# Minibinder design against a Patescibacteria four-helix bundle protein

The target is a four-helix bundle protein from the Patescibacteria group.

Target sequence: MVITSGGYKTLPFFKQSIIIHDFTVEFCKLYIEIYSRTKDQMEQAARSGKQNIAEGYLQKSLEARIKLLGVARGSLEELLNDYLDFLRQKNMILWGKDSSESRKVRSLVYNSVSLKK

Starting binder sequence: MDKEVKKLLYVFVELFEILTGNPKKSKKFFKEVVKLIPSGDSEEEQKENLVNFLVEFVEIFQEALEEEEEEEEEE

Predicted complex (target, then binder):
Amino acid sequence: MVITSGGYKTLPFFKQSIIIHDFTVEFCKLYIEIYSRTKDQMEQAARSGKQNIAEGYLQKSLEARIKLLGVARGSLEELLNDYLDFLRQKNMILWGKDSSESRKVRSLVYNSVSLKK
Amino acid sequence: MDKEVKKLLYVFVELFEILTGNPKKSKKFFKEVVKLIPSGDSEEEQKENLVNFLVEFVEIFQEALEEEEEEEEEE
Repeated sequence: MVITSGGYKTLPFFKQSIIIHDFTVEFCKLYIEIYSRTKDQMEQAARSGKQNIAEGYLQKSLEARIKLLGVARGSLEELLNDYLDFLRQKNMILWGKDSSESRKVRSLVYNSVSLKK
Repeated sequence: MDKEVKKLLYVFVELFEILTGNPKKSKKFFKEVVKLIPSGDSEEEQKENLVNFLVEFVEIFQEALEEEEEEEEEE
């Protein structure tokens, strides 16, 4: 028996996955060719990340949940690579990991969102 | 600010407000993010900064998932 059938919906992880999925859908509408495999792949990766988090928290087994969270993380890696490819193919610059921009974004997100329950 | 970049930023901010349940936090967040995408920059530079912001957001999320997996393994 699952502890709560809808409890995952309040998790910051799940809410973050909704943001990423919905943003990616709009991003593809504006910037990715309408019938391209890239568009389908990006939207599917974002959706898969969201869906695997939801499924993981419906599992009774801790091992099954950890496995599905790992699948979700892998889907997000695929999506991340697609956004990185967009930057590279457009000759755009990725912020450095220690850049002031990167540090500012990380500070803003951590101060505004609890990513752990 | 470029119209399409602005549209995407608003999508993000509206979803962020839903996430936090806090309009004051969302407005503060939006104000700070806008500073990362100067309206005086070209459309391409604004797009570059918006996508970079998203890349950081996805990376932070991946790190949080990895930490959750590790904590549950220790239970």

All structures, gains, losses and neutral results below are computed estimates, not measurements.

## Round 1

With K to I at position 47 and N to K at position 52, binding is presumably reduced relative to the starting binder, which remains the running best. I47 trades the target's M92 for F27. The binder's N52 hydrogen-bonds to the backbone of target loop residues I93 and W95, whereas K52 keeps only the I93 bond. A looser hold on this loop may explain the decline.

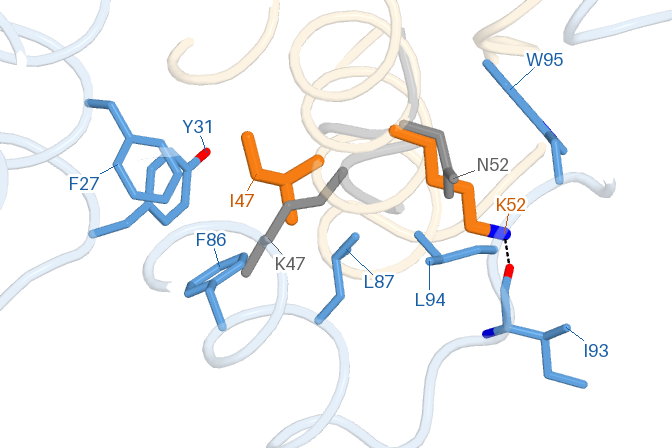
N52K and K47I near target F27, I93 and W95, with old side chains gray, new ones orange and target residues blue. Dashes in these pictures mark polar contacts in a single prediction; the text goes by what most predictions agree on, which may be fewer bonds.

## Round 2

The variant with E to K at position 32 and V to A at position 51 is predicted to bind far more weakly. K32 gives up a salt bridge and puts a positive charge near the target's K104. A51 still reaches target F86 and L87 but loses F27 and Y83, probably leaving an aromatic pocket underfilled. Either substitution could be responsible.

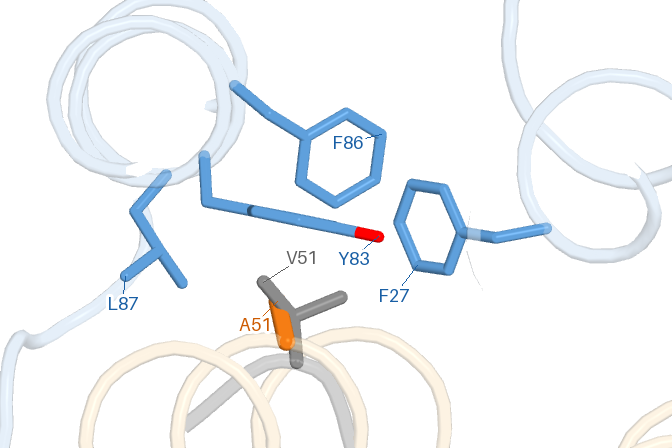
V51A with target F27, Y83, F86 and L87.

## Round 3

If E to I at position 32, L to W at position 36 and L to K at position 50 were made, binding would probably be severely compromised. No reliable bound structure emerges, so the new contacts are unknown. The original side chains meet the target's K104 and L108, E101 and K104, and F23, respectively. Added bulk at 36 or charge beside F23 might contribute.

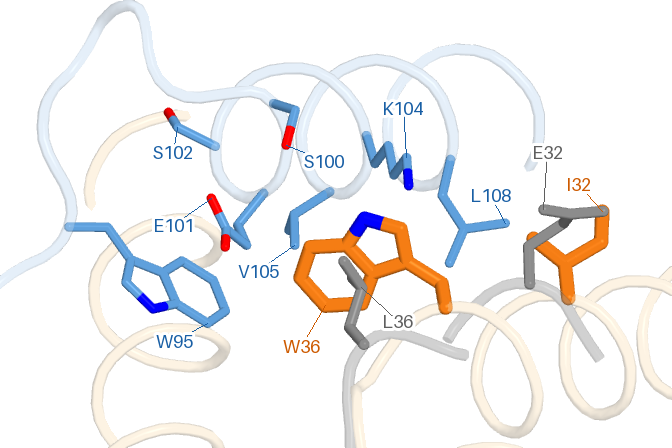
L36W and E32I near target E101, K104 and L108.

## Round 4

When it comes to E to M at position 71 and E to V at position 72, predicted binding stays about where it was. Salt bridges to the target's K116 and R65 disappear, while V72 still rests against target L62 and I66. These charge pairs near the binder's end seem dispensable. The starting binder remains the running best.

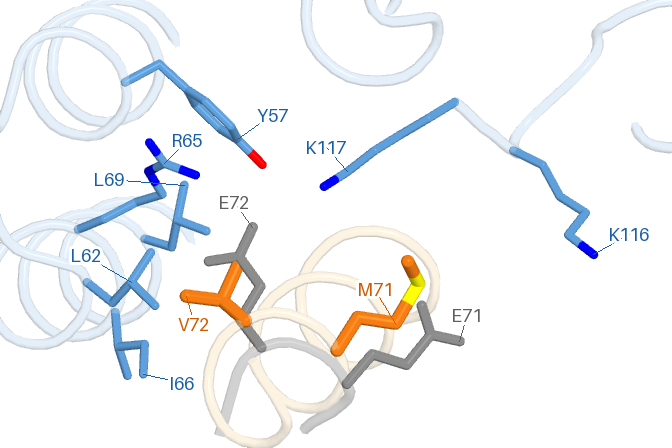
E72V and E71M near target L62, R65, I66 and K116.

## Round 5

With L to G at position 15 and F to L at position 61, binding is presumably enhanced. In the binder's first helix, G15 loses the target's D22 and only grazes I19. In the third, L61 keeps target F13, Q16, S17, I20 and L76, dropping I53. Smaller side chains may let the helices settle better, but the contacts do not explain the gain. Both substitutions enter the running best.

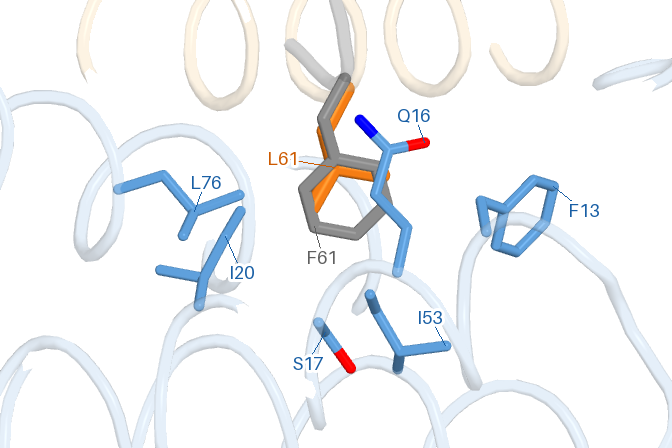
F61L with target F13, Q16, S17, I20, I53 and L76.

## Round 6

The combination of E to D at position 4, V to L at position 58 and E to D at position 69 is classed as affinity-neutral in the prediction. D4 retains the target's L30 and Y31, and D69 keeps the salt bridge to R73 while leaving L69. L58 adds target L79 to a hydrophobic patch of I20, L76 and L80, without net benefit here. Nothing is carried forward.

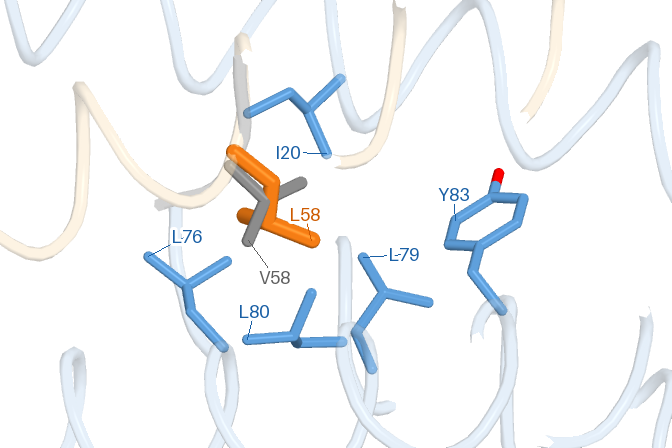
V58L with target I20, L76, L79 and L80.

## Round 7

If A to Y at position 64 and E to D at position 73 were made, binding would probably be little changed. Y64 reaches the target's Y110 and L115, where alanine merely brushes L115, while the shorter D73 nearly loses target I66. The effects may be small or may cancel, and the running best stands.

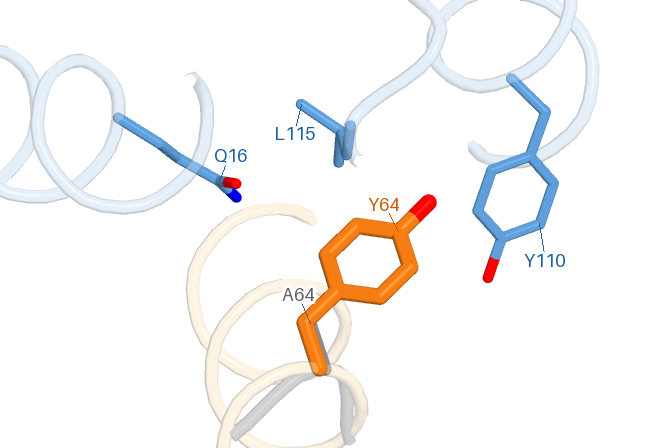
A64Y with target Y110 and L115.

## Round 8

As for V to I at position 58, E to A at position 63 and E to F at position 72, computed binding holds roughly level. I58 exchanges the target's L76 for L79 and Y83. A63 and F72 forfeit salt bridges to target R106 and R65, though F72 lies against L62, R65 and I66. Neither bridge appears essential, and the running best is unchanged.

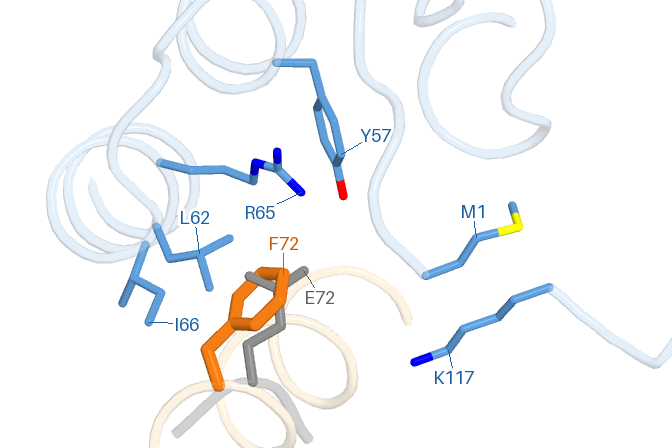
E72F with target L62, R65 and I66.

## Round 9

With L to I at position 19, E to G at position 32 and V to A at position 55, binding is presumably much reduced. I19 meets only the target's Q16, in place of P12, K15, I19 and V113. G32 almost leaves target L108, and A55 loses L80 and L84. Lost hydrophobic packing in the middle of the third helix is a plausible cause, but all three binder helices change together.

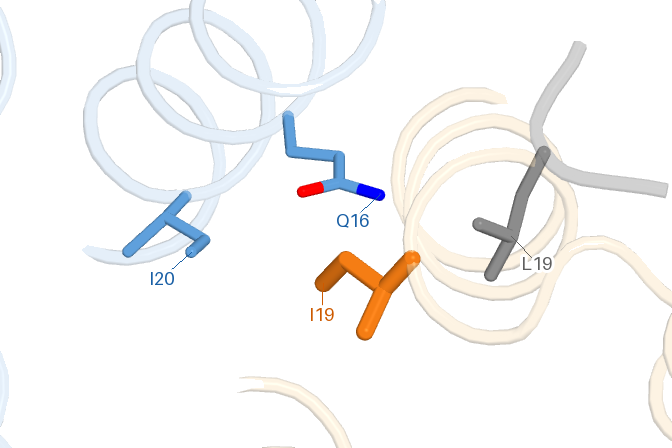
L19I near target Q16 and I20, with the old binder laid onto the new pose.

## Round 10

The mutant carrying F to Y at position 53, E to R at position 56 and E to T at position 59 has lower predicted affinity. Y53 keeps the target's V105. R56 loses the hydrogen bond to target S102 and the contact with W95, and T59 scarcely reaches L80. Both positions lose salt bridges to target R106, beside which a new arginine is probably unwelcome.

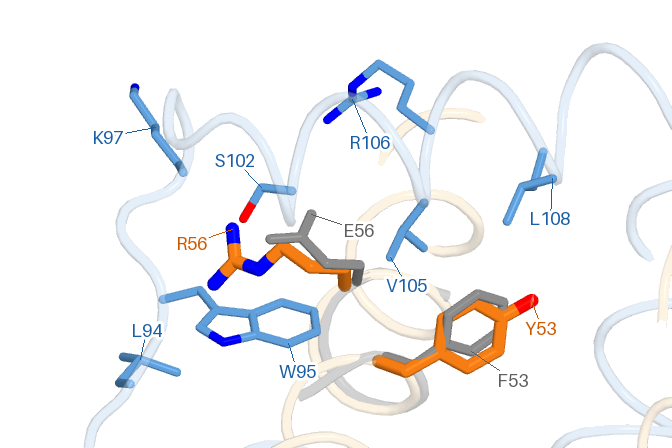
E56R and F53Y near target W95, S102, V105 and R106.

## Round 11

If E to L at position 32 and K to L at position 47 were made, binding would probably be largely unaffected. L32 lies along the target's K104 and L108, and L47 adds F27 to lysine's partners Y31, F86 and M92. Nonpolar contact seems sufficient at both positions, but neither substitution is retained.

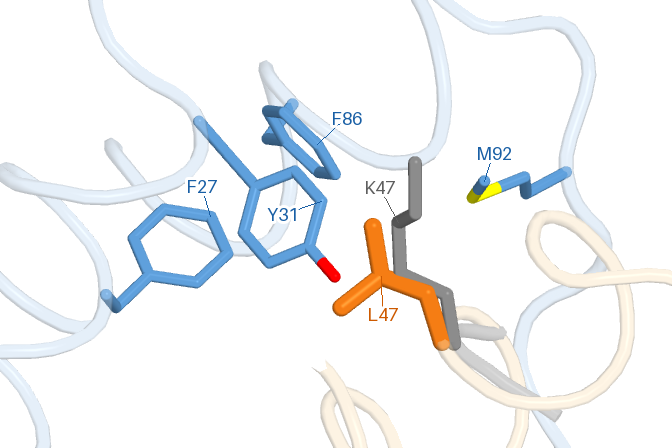
K47L with target F27, Y31, F86 and M92.

## Round 12

Turning to E to M at position 56 and L to Y at position 65, predicted binding gets worse. M56 keeps its neighbors but loses the hydrogen bond to the target's S102 and the salt bridge to R106. Y65 gains target A72, L76 and a hydrogen bond to the G49 backbone, while the binder's E59 and Q62 lose polar links to target R106 and R73. The lost polar contacts may outweigh the extra packing.

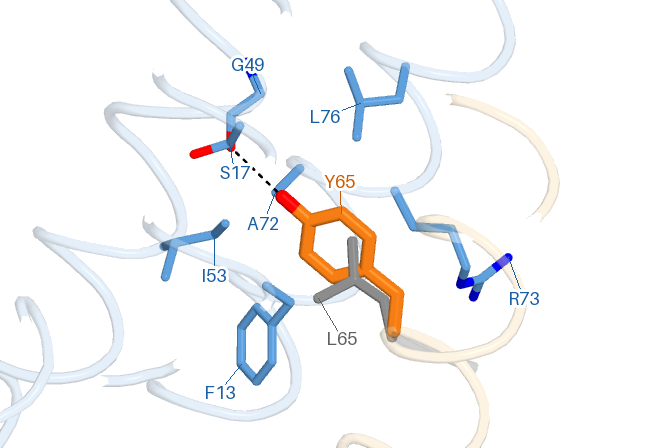
L65Y with target F13, G49, I53, A72, R73 and L76.

## Round 13

With L to D at position 19, V to M at position 58 and E to Q at position 69, binding is presumably maintained. D19 keeps only the target's K15, M58 adds L79 and Y83, and Q69 hydrogen-bonds to R73 and the I66 backbone. Unless those gains mask a cost, the contacts lost at position 19 are unlikely to explain round 9 alone. The running best stays.

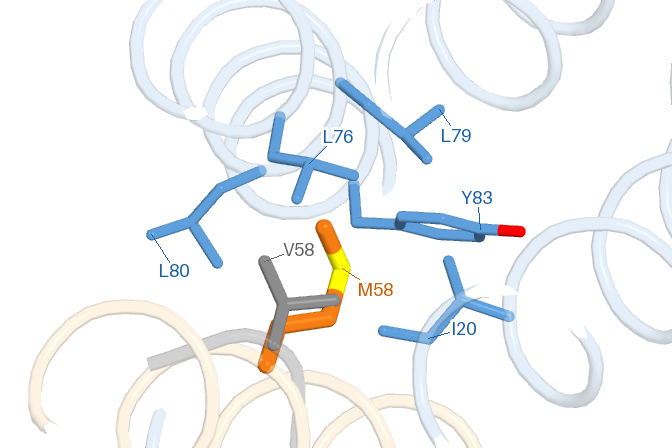
V58M with target I20, L76, L79, L80 and Y83.

## Round 14

The set of K to E at position 7, L to F at position 8 and L to V at position 65 is predicted to reduce affinity. E7 loses faint contacts with the target's E26 and L30. F8 keeps target F23 and E26 but loses F27, L30 and Y31, suggesting that the ring fits this groove less well than leucine. V65 keeps its partners and adds target L69, so position 8 is the likelier cause.

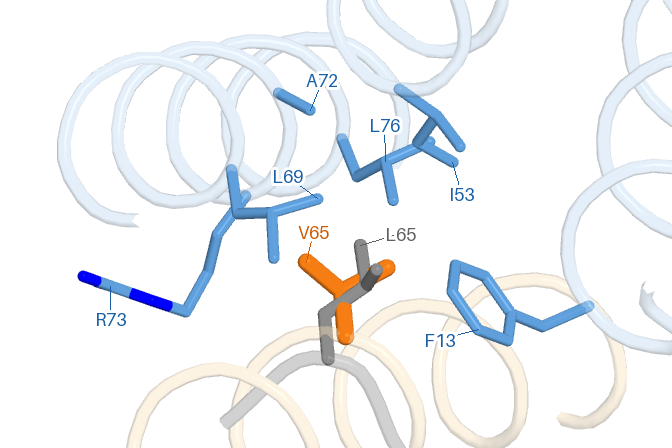
L65V with target F13, I53, L69 and R73.

## Round 15

If E to T at position 63 and E to L at position 69 were made, binding would probably stay much the same. T63 makes no lasting contact, and the binder's L69 sits against the target's I66, L69 and R73. Salt bridges to target R106 and R73 vanish at no evident net cost. Neither substitution is kept.

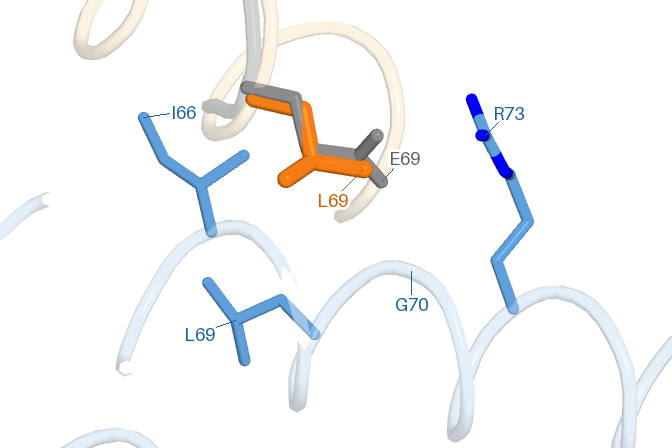
E69L with target I66, L69 and R73.

## Round 16

When it comes to E to I at position 32, E to D at position 72 and E to S at position 75, expected binding gets far worse. The complex cannot be modelled with confidence. Position 72 tolerates valine and phenylalanine, and the binder's E75 only skims the target's L62. Suspicion falls on I32, shared with round 3, perhaps because β-branching suits the second helix poorly, but it is never tested alone.

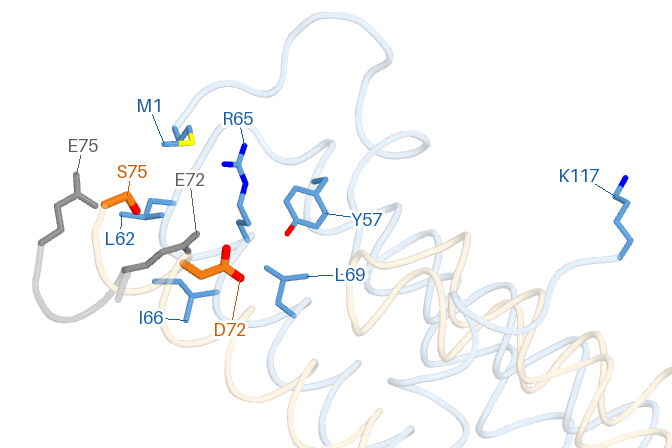
E72D and E75S near target L62, R65 and I66.

## Round 17

With F to L at position 12, E to D at position 56 and V to L at position 58, binding is presumably enhanced. L12 keeps the target's F23 and releases I19, which the binder's F16 now contacts. D56 loses target W95 and the R106 salt bridge but preserves the S102 hydrogen bond, unlike arginine and methionine. L58 adds target L79 and Y83. Since L58 also appears in neutral round 6, the credit belongs to the combination, which enters the running best.

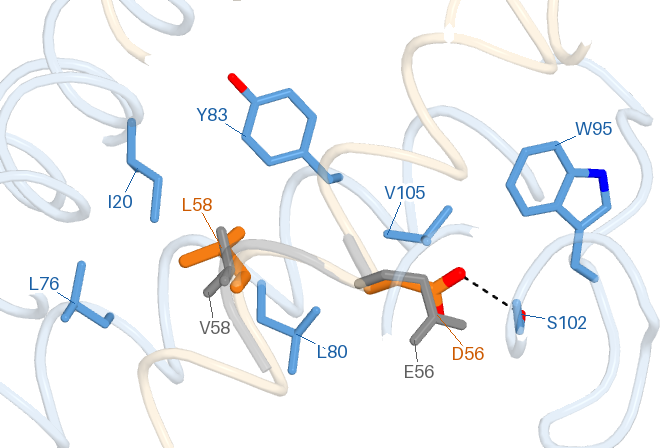
V58L and E56D near target I20, L80, Y83, S102 and V105.

## Round 18

The variant with K to L at position 47 and E to Q at position 48 is predicted to lose a great deal of affinity. It yields no trustworthy bound arrangement. In the running best, E48 lies against the target's M92 and I93 and hydrogen-bonds to the I93 backbone. L47 is tolerated in round 11, which points toward Q48, although the rest of the binder also differs.

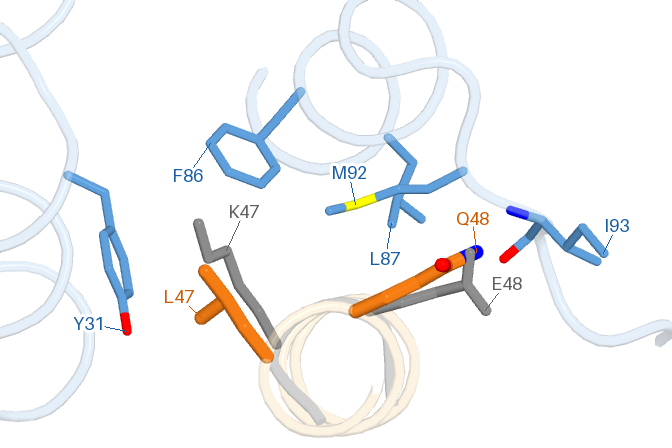
K47L and E48Q near target Y31, F86, M92 and I93, with the variant laid onto the earlier design's pose.

## The resulting design

The overall best comes from round 17, with a confidently modelled interface and better predicted binding than the start. It carries F to L at position 12, L to G at position 15, E to D at position 56, V to L at position 58 and F to L at position 61.

Final binder sequence: MDKEVKKLLYVLVEGFEILTGNPKKSKKFFKEVVKLIPSGDSEEEQKENLVNFLVDFLEILQEALEEEEEEEEEE

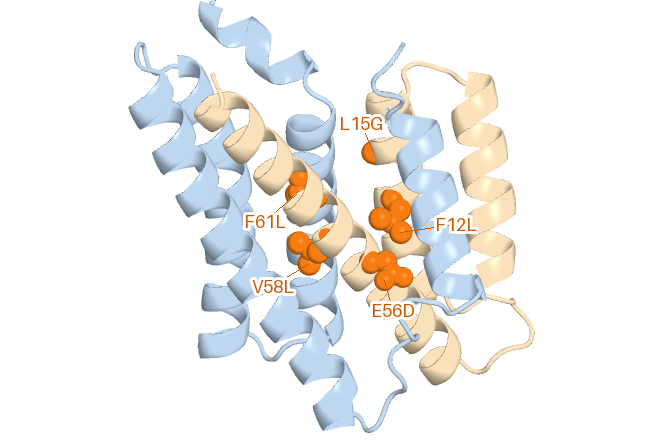
The final complex, with the target pale blue, the binder pale orange and side chains that differ from the start as orange spheres.

## What this target wants from a binder

The predictions favor a largely aliphatic face on the binder's third helix: V51 among the target's F27, Y83, F86 and L87, V55 against L80 and L84, L58 across I20, L76 and L79, and L61 and L65 beside F13. In the first helix, they favor leucines at 8 and 12 against target F23, with glycine at 15 in the best design.

The favored polar contacts appear to be those from binder E48 and N52 to the backbone of the target's I93–W95 loop, and from an acidic residue at 56 to target S102. Salt bridges from binder positions 63, 69, 71 and 72 look optional, and position 58 accepts several hydrophobic side chains.

The predictions argue against alanine at binder positions 51 or 55, phenylalanine at 8, isoleucine at 32, arginine or methionine at 56, and disturbing 48 or 52. Every variant carries several substitutions, so these preferences remain inferences, and extra contacts alone do not reliably improve predicted binding.